Scientist: Which surface does this minibinder cover on the methyltransferase domain-containing protein from Actinomycetes?

Target: MSDPYERSAEYLDILIAESWEPLAPALADALSNVRARTGAVVDLGAGSGRGVRVICDALPQTPVLAVEPSAAMRAVLLARVHEADELRERVTVVPGDCAGVDWPDGVRAVVALNMIGHLPPGQRRALWGRAARQLAPGGALVFNLAPPFTPVEVERVRTARVVVGELEYEGWASARPTGADEITWRMDYGVLRQGRPLAGASVEYRWWVTTEGALAAEVAEAGLVLRRTGDSGLGLCVLERVSDPASQVG

Starting binder: MLFFFPFALYLILAKENKDEFEKLKKLLDELQEELKKAGSDEKKKIYKEYDKKFNEVFLKMAKKNKKN

This is the structural model for those sequences.
Amino acid sequence: MSDPYERSAEYLDILIAESWEPLAPALADALSNVRARTGAVVDLGAGSGRGVRVICDALPQTPVLAVEPSAAMRAVLLARVHEADELRERVTVVPGDCAGVDWPDGVRAVVALNMIGHLPPGQRRALWGRAARQLAPGGALVFNLAPPFTPVEVERVRTARVVVGELEYEGWASARPTGADEITWRMDYGVLRQGRPLAGASVEYRWWVTTEGALAAEVAEAGLVLRRTGDSGLGLCVLERVSDPASQVG
Amino acid sequence: MLFFFPFALYLILAKENKDEFEKLKKLLDELQEELKKAGSDEKKKIYKEYDKKFNEVFLKMAKKNKKN
């Protein structure tokens, strides 16, 4: 079975590192504001574990279930978790994707960063339904949403460039519309020495674009309310269950 | 889940294109103000107008990074 991340895992953590500079403090702040005080945190699409570190620092003593379908990415994730005593004690790494992995009961928070566009609309709705049923009282799902919000063509652009030792690692991205609410991203990875190509990989994946308005309606069908949090440009969003404002049984 | 790169691209572009990023933030704030004033029948049109503007800013950031 082909794992597109198998060939990508060599490059991903170093190429996304810069993006976590603004994202990490915003995620930490969003998590500190979650009203639920007990329960595990589920990190859907944990990747190389940069989010796991933020969760653990923001929510002391909280167990974390880190879900990552790619074995190659889990190797990076496990190395990061194993190297730090406080992560080793709290983080459980499991294979699987958001559709197939059961969550523990009474989840304090779900972190679904950088991943909702991977979900076709049916799977996205299933995620919202899961959250509505399994979040603890006062729990929240934290995710992000960024442009493009509707299908557009993105001409090839270099996204990151990192030097390690004598080698330069670079990433390139392009996209094309492939459906009414769908684009297909192409990522090209390259390794160079003194400008000469040595290795590389290319992957494509489907991405379901959506807008905040469409999502607000979509999550409302599951009994959740969407709000933005933090710096509006970061696209960080929080879902919480709609509370009954006043109901007493005498 | 699997690929962080599209969102990482956006944040990297935002860091390298601060003027465009500030414009996008202003558009998001304007959207929220327009939605507060709008009746339910108007909200779909408002989102559609702003979604186009958001995409235009994003594409401008991507074009500027082609030079490097």
């Amino acid at each position: 079975m082909s794992d597109p991340y198998e060939r990508s895992a060599e490059y991903l953590d170093i190429l996304i590192a810069e993006s976590w500079e603004p994202l990490a403090p915003a995620l930490a702040d969003a998590l500190s504001n979650v009203r639920a005080r007990t329960g595990a945190v589920v990190d859907l699409g944990a990747g190389s574990g940069r989010g796991v570190r933020v969760i653990c620092d923001a929510l002391p003593q909280t167990p974390v279930l880190a879900v990552e379908p790619s074995a190659a990415m889990r190797a990076v994730l496990l190395a990061r978790v194993h190297e730090a005593d406080e992560l080793r004690e709290r983080v459980t790494v499991v294979p699987g994707d958001c559709a197939g992995v059961d969550w523990p009961d009474g989840v304090r928070a779900v972190v679904a960063l950088n991943m909702i566009g991977h979900l076709p609309p049916g799977q996205r709705r299933a995620l919202w339904g899961r959250a509505a049923r399994q979040l603890a009282p006062g729990g929240a799902l934290v995710f992000n949403l960024a442009p493009p919000f509707t299908p557009v063509e993105v001409e090839r652009v270099r996204t990151a460039r990192v030097v390690v030792g004598e080698l330069e690692y670079e990433g390139w991205a392009s996209a094309r519309p492939t459906g009414a609410d769908e684009i297909t991203w192409r990522m090209d990875y390259g390794v160079l020495r003194q400008g000469r190509p040595l290795a590389g990989a290319s992957v494509e994946y489907r991405w379901w674009v959506t807008t905040e308005g469409a999502l607000a309606a979509e999550v409302a069908e599951a009994g959740l309310v969407l709000r933005r949090t933090g710096d509006s440009g970061l696209g960080l969003c929080v879902l919480e269950r709609v509370s009954d404002p006043a109901s007493q049984v005498g | 889940m699997l690929f962080f790169f599209p969102f990482a691209l956006y944040l990297i572009l935002a860091k390298e294109n601060k003027d465009e990023f500030e414009k996008l933030k202003k558009l998001l704030d304007e959207l929220q103000e327009e939605l507060k004033k709008a009746g339910s029948d108007e909200k779909k049109k408002i989102y559609k107008e702003y979604d186009k503007k958001f995409n235009e800013v994003f594409l401008k950031m991507a074009k500027k990074n082609k030079k490097n």

Colleague: Its first helix lies among the target's Ile16, Asn114, Trp185 and Trp207, while the other two cover the Pro147 loop and the Gly233 region. Structures and outcomes alike are computed, not measured, with binding changes reflecting how a structure prediction model scores each variant's interface.

Scientist: Take a binder mutant with leucine in place of Phe5, arginine in place of Tyr10 and isoleucine in place of Leu28.

Colleague: It ranks far lower. Tyr10 packs on the target's Ala146 and Pro147 and hydrogen-bonds to Gly233's backbone; arginine turns to Thr159 instead. Leu5 also changes partners, Ile28 keeps its own, and the pose shifts. Losing the tyrosine's anchorage may contribute.

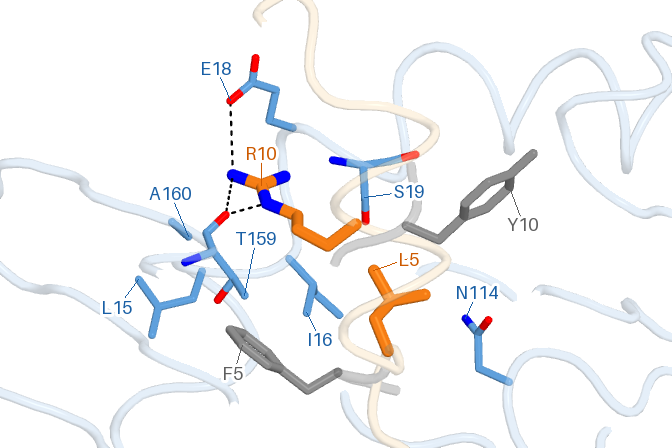
Leu5 and Arg10 near target Asn114 and Thr159, with old side chains gray, new ones orange and target residues blue. In every panel, a dashed line is a polar contact in that particular model; the text follows the consensus of the predictions, so the two can differ.

Scientist: Valine in place of Phe21, leucine in place of Asn65?

Colleague: The calculation strongly disfavors them. Leu65 gains packing on the target's Val157, but the shorter Val21 loses phenylalanine's contact with Gly233.

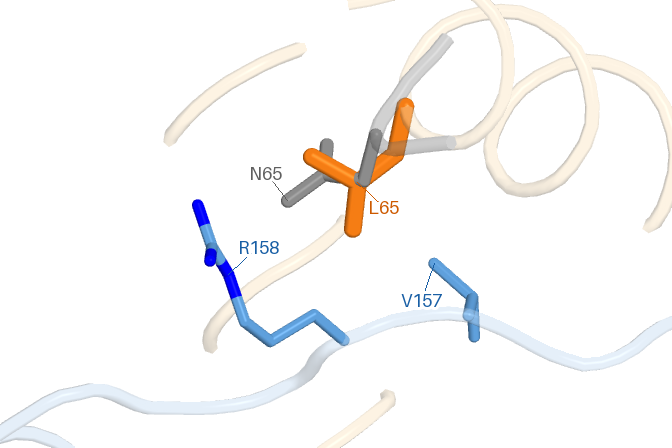
Leucine replacing Asn65, near target Val157 and Arg158.

Scientist: Arginine in place of Leu28, glutamine in place of Asn68?

Colleague: That ranks lower. Arg28 adds backbone hydrogen bonds to the target's Ser232 and Gly233, but brings positive charge beside Arg228, and repulsion may outweigh them. Gln68 loses only a faint contact.

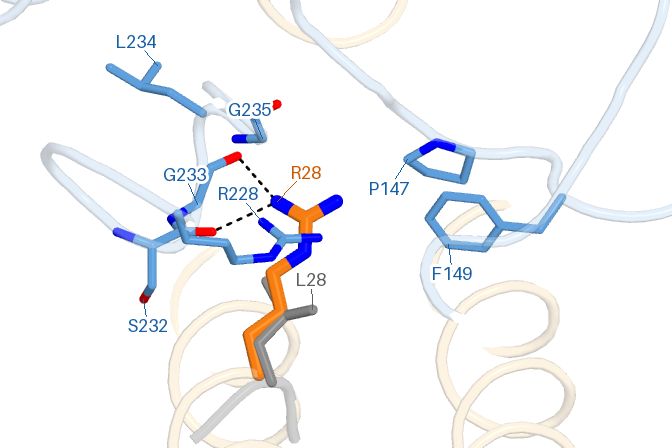
Arginine replacing Leu28, near target Arg228 and Ser232.

Scientist: Aspartate in place of both Leu11 and Asn68?

Colleague: Far inferior by the score. Leu11's packing on the target's Ser19 disappears, the pose shifts, and the binder's Pro6 and Phe7 lose contacts. Since Asn68 hardly reaches the target, charge at position 11 is the likelier cause.

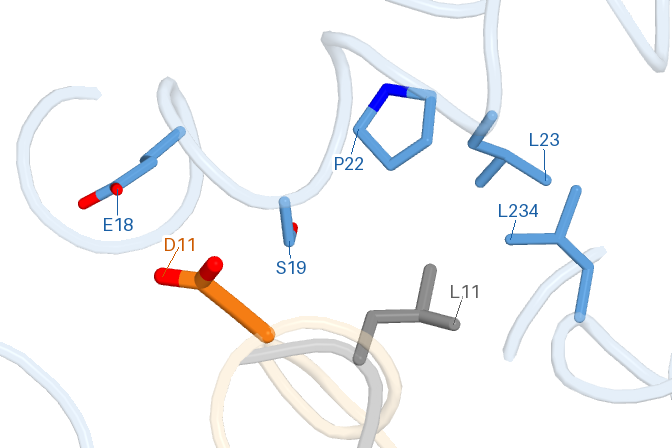
Aspartate replacing Leu11, near target Ser19 and Leu23.

Scientist: Leucine in place of Phe4, with alanine in place of both Phe5 and Asp29?

Colleague: The ranking is about the same. Leu4 retains the target's Ile16 and Asn114, Ala5 still reaches Met187, and position 29 had little contact to lose. Neither ring seems essential.

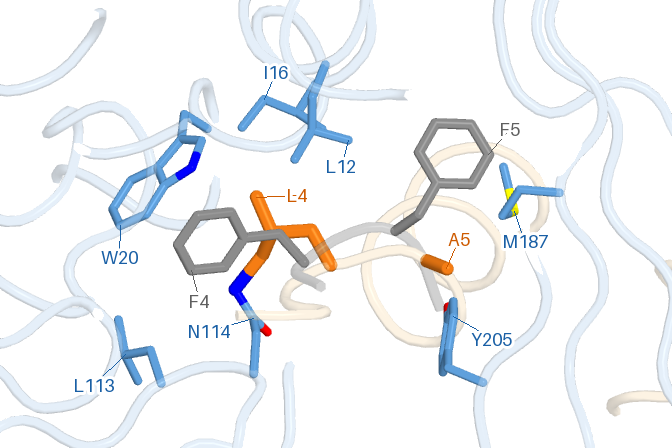
Leu4 and Ala5 near target Ile16, Asn114 and Met187.

Scientist: Glutamine in place of Leu24, glutamate in place of Asp29?

Colleague: Essentially level. Gln24 grazes the target's Pro147 as leucine does, and Glu29 gives up only a marginal contact with Ser232.

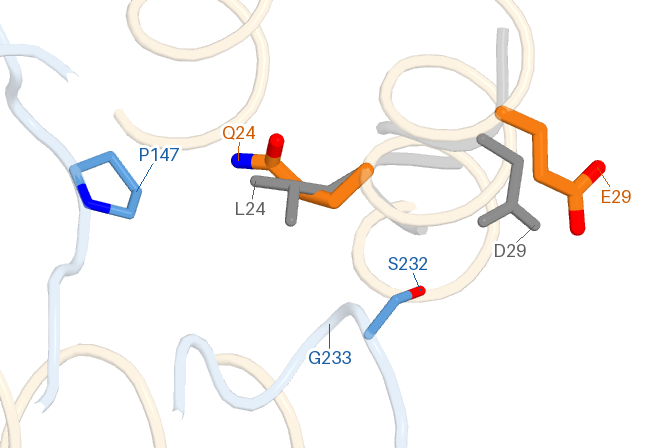
Gln24 and Glu29 with target Pro147 and Ser232.

Scientist: Histidine in place of Met1, isoleucine in place of Ala8, glutamine in place of Lys25?

Colleague: This mutant ranks much lower. His1 gains packing on the target's Tyr5 and Pro69, and Ile8 on Ser19, but neutral Gln25 loses lysine's salt bridge to Asp231. Either crowding or the lost charge could matter.

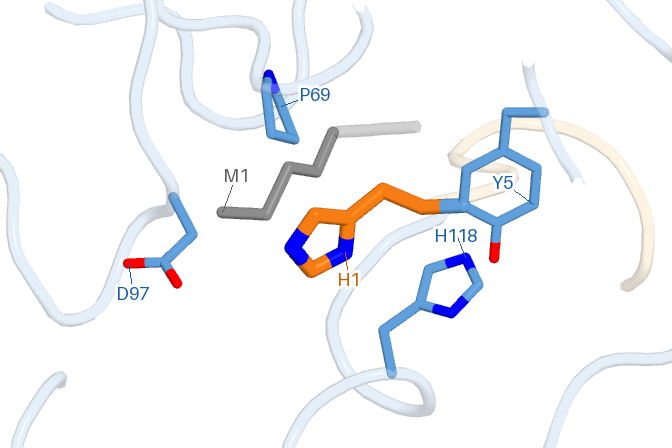
Histidine replacing Met1, near target Tyr5 and Pro69, with the old binder laid onto the new pose.

Scientist: Lysine in place of Phe3, tyrosine in place of Lys25, glycine in place of Ala62?

Colleague: Heavily disfavored, and the model cannot place it reliably, so new contacts are unknown. The mutations remove the ring lying on the target's Tyr5 and His118 and the lysine paired with Asp231, while glycine may loosen the third helix.

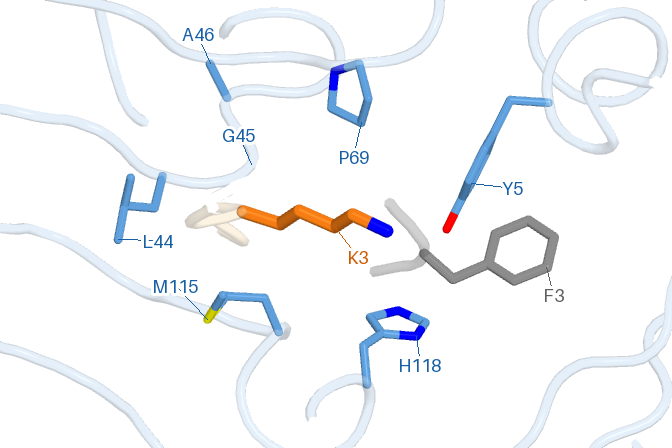
Lysine replacing Phe3, near target Tyr5 and His118, with the mutant laid onto the earlier pose.

Scientist: Serine in place of both Met1 and Asp51, with tyrosine in place of Leu24?

Colleague: It ranks higher and becomes the best design so far, so all three carry forward. Tyr24 packs on the target's Pro147, which leucine only brushes, while both serines make light contacts. Aromatic rings pack well against proline, a plausible though unisolated explanation.

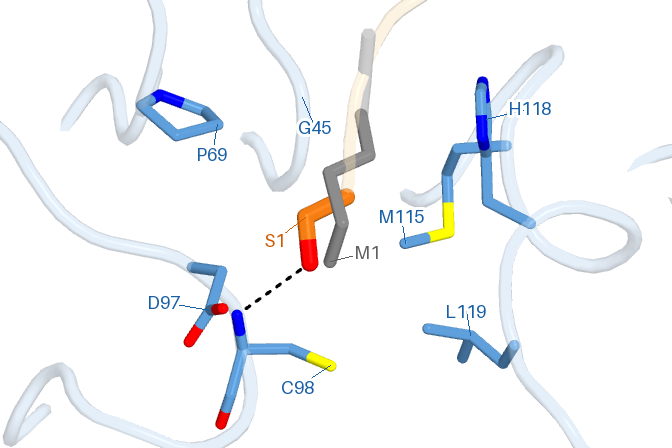
Serine replacing Met1, near target Gly45 and Pro69.

Scientist: From there, histidine in place of Phe21 and tyrosine in place of Phe58?

Colleague: The pair is inferior by the score. Tyr58 keeps the target's Pro147 and Pro148, but His21 scarcely reaches Gly233. As with valine, position 21 may miss its large nonpolar ring.

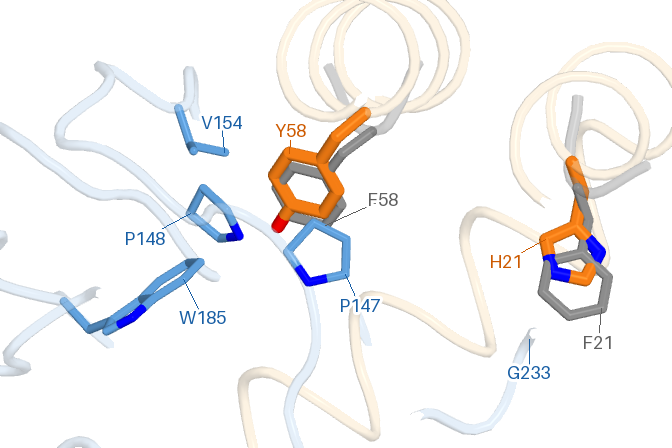
Tyr58 and His21 near target Pro147, Pro148 and Gly233.

Scientist: Tryptophan in place of Phe4, tyrosine in place of Leu9, leucine in place of Tyr24?

Colleague: The ranking falls sharply. Trp4 adds packing on the target's Leu12, Ile16 and Met73, and Tyr9 adds Val154 and Ala173, while Leu24 loosens on Pro147. The bigger rings may fit poorly despite touching more, though the reversion could also contribute.

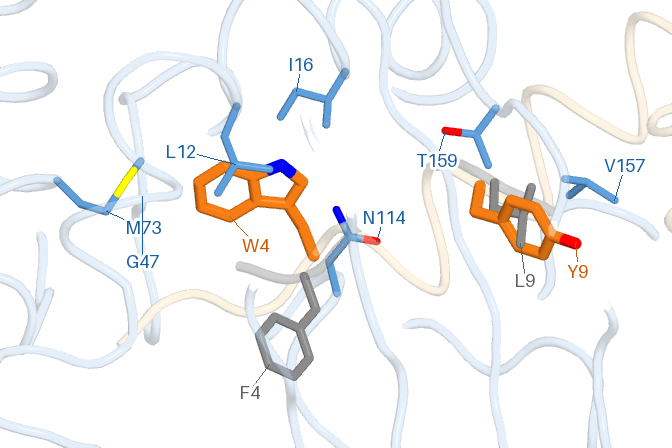
Trp4 and Tyr9 near target Ile16, Met73 and Val157.

Scientist: Leucine in place of Phe58, valine in place of Leu59?

Colleague: Disfavored by the calculation. Leu58 still meets the target's Pro147 and Pro148, but Val59 largely loses leucine's packing on Val152 and Val154. Smaller side chains probably cover this nonpolar patch less well.

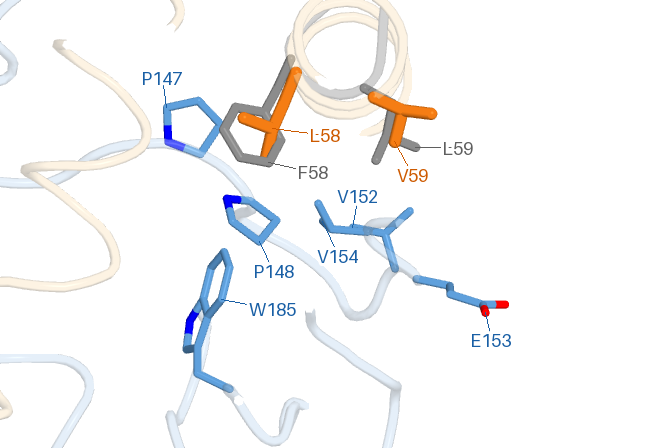
Leu58 and Val59 near target Pro148, Val152 and Val154.

Scientist: Glycine in place of Phe3, aspartate in place of Asn55?

Colleague: Superior by the score, making this the best design so far, with both retained. Phe3 by now makes only glancing contacts, so glycine sacrifices little and may free the binder's Ser1 to form its new hydrogen bond to the target's Glu68. Asp55 preserves the hydrogen bonds to Phe149 and Thr150, where a carboxylate may suit the backbone amides.

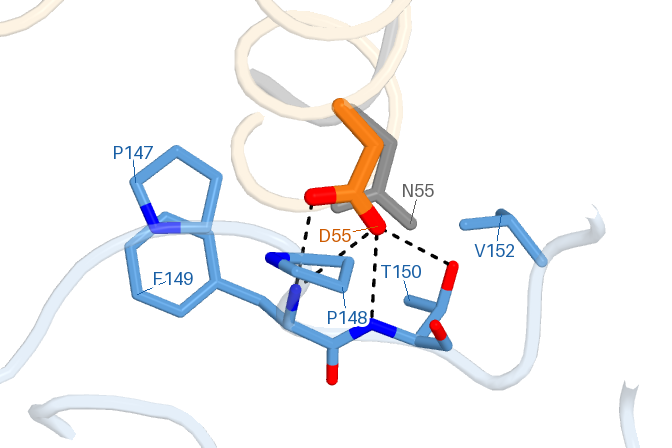
Aspartate replacing Asn55, near target Phe149 and Thr150.

Scientist: Aspartate in place of Leu2, methionine in place of Leu28?

Colleague: No real change in rank. Asp2 gives up packing on the target's Tyr5 and His118, while uncharged Met28 keeps Ser232 and adds Arg228. The effects may be small or may cancel.

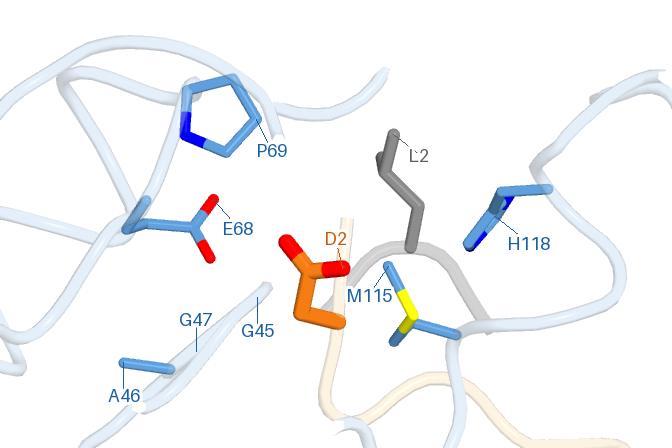
Aspartate replacing Leu2, near target Glu68 and His118.

Scientist: Isoleucine in place of Ala8, leucine in place of Asn65?

Colleague: Together they rank lower. Ile8 reaches the target's Ser19 as well as Ile16, and Leu65 packs on Val157, but the binder's Ser1 loses its hydrogen bond. Branched bulk at position 8 may nudge the first helix.

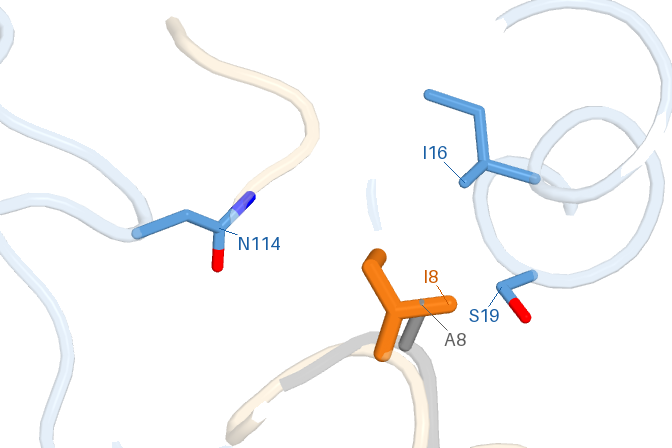
Isoleucine replacing Ala8, near target Ile16 and Ser19.

Scientist: Glycine in place of Ala8, methionine in place of Lys25?

Colleague: The calculation has no clear preference. Gly8 loses the target's Ile16, while Met25 packs on Gly233 as lysine does. Lys25 already lacks its salt bridge in this design, so its charge seems dispensable here.

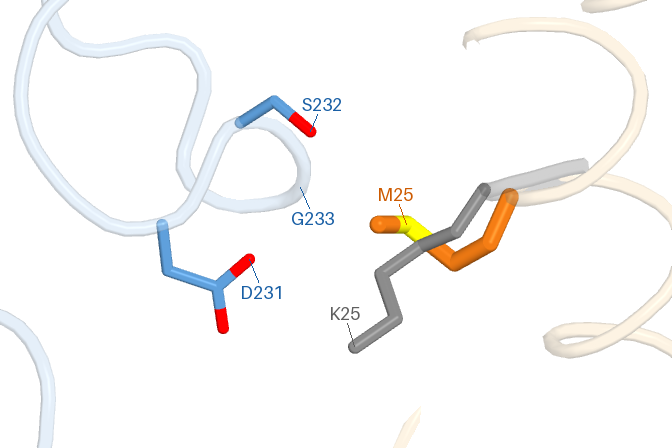
Methionine replacing Lys25, near target Asp231 and Gly233.

Scientist: Leucine in place of Phe7, glutamate in place of Asp55?

Colleague: Much inferior by the score. Leu7 keeps the target's Asn114 and Asn144 but trades Ala146 for Leu23. Glu55 loses the hydrogen bonds to Thr150 despite keeping the charge, suggesting that length matters. Either mutation could be responsible.

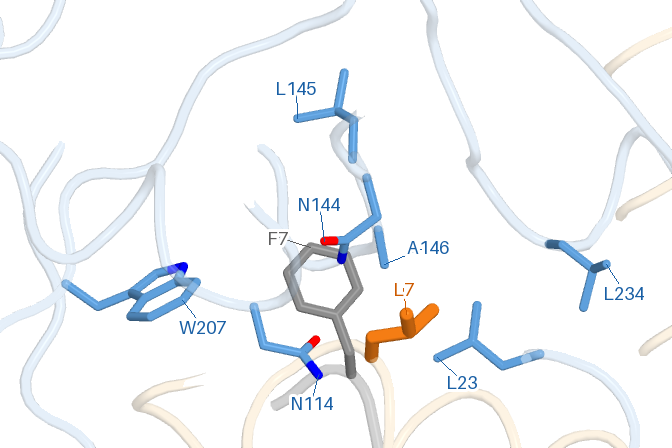
Leucine replacing Phe7, near target Asn114, Asn144 and Ala146.

Scientist: Serine in place of Leu2, glycine in place of Phe5, valine in place of Phe58?

Colleague: This mutant ranks lower. All three shed packing: Ser2 on the target's Tyr5 and His118, Gly5 on Leu12, and Val58 on Pro148. Earlier mutants tolerate changes at positions 2 and 5, which hints at Val58, though glycine could also weaken the helix.

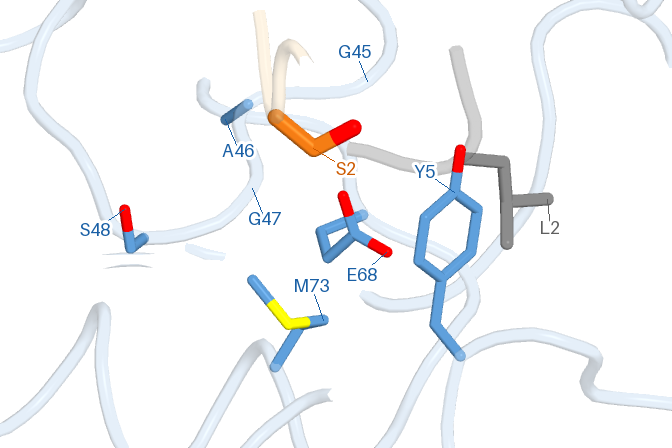
Serine replacing Leu2, near target Tyr5 and Gly47, with the old binder laid onto the new pose.

Scientist: Which design is best overall?

Colleague: The one carrying Ser1, Gly3, Tyr24, Ser51 and Asp55. It ranks far higher than the start, with a confidently predicted interface.

Final binder: SLGFFPFALYLILAKENKDEFEKYKKLLDELQEELKKAGSDEKKKIYKEYSKKFDEVFLKMAKKNKKN

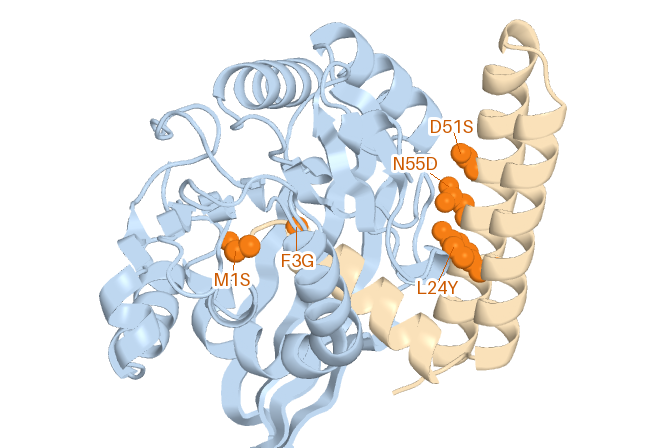
The final complex, target pale blue and binder pale orange, with side chains that differ from the start as orange spheres.

Scientist: What does this target want from a binder?

Colleague: Mutations come in groups, so individual preferences are inferences. The predictions favor a largely nonpolar first helix: Pro6 and Leu9 on the target's Trp185, Phe7 by Asn114 and Ala146, Leu11 on Ser19, and Tyr10 bonded to Gly233's backbone. They favor aromatic binder residues at 21, 24 and 58 over the target's Gly233, Pro147 and Pro148, leucine at 59 on Val152, and a short hydrogen-bond acceptor at 55 for Thr150. Small residues suit binder positions 1, 3 and 8.

They argue against extra bulk at binder positions 4, 8 and 9, charge at 10 or 11, smaller side chains at 21, 58 or 59, and positive charge beside the target's Arg228. Added contacts alone do not ensure better predicted binding.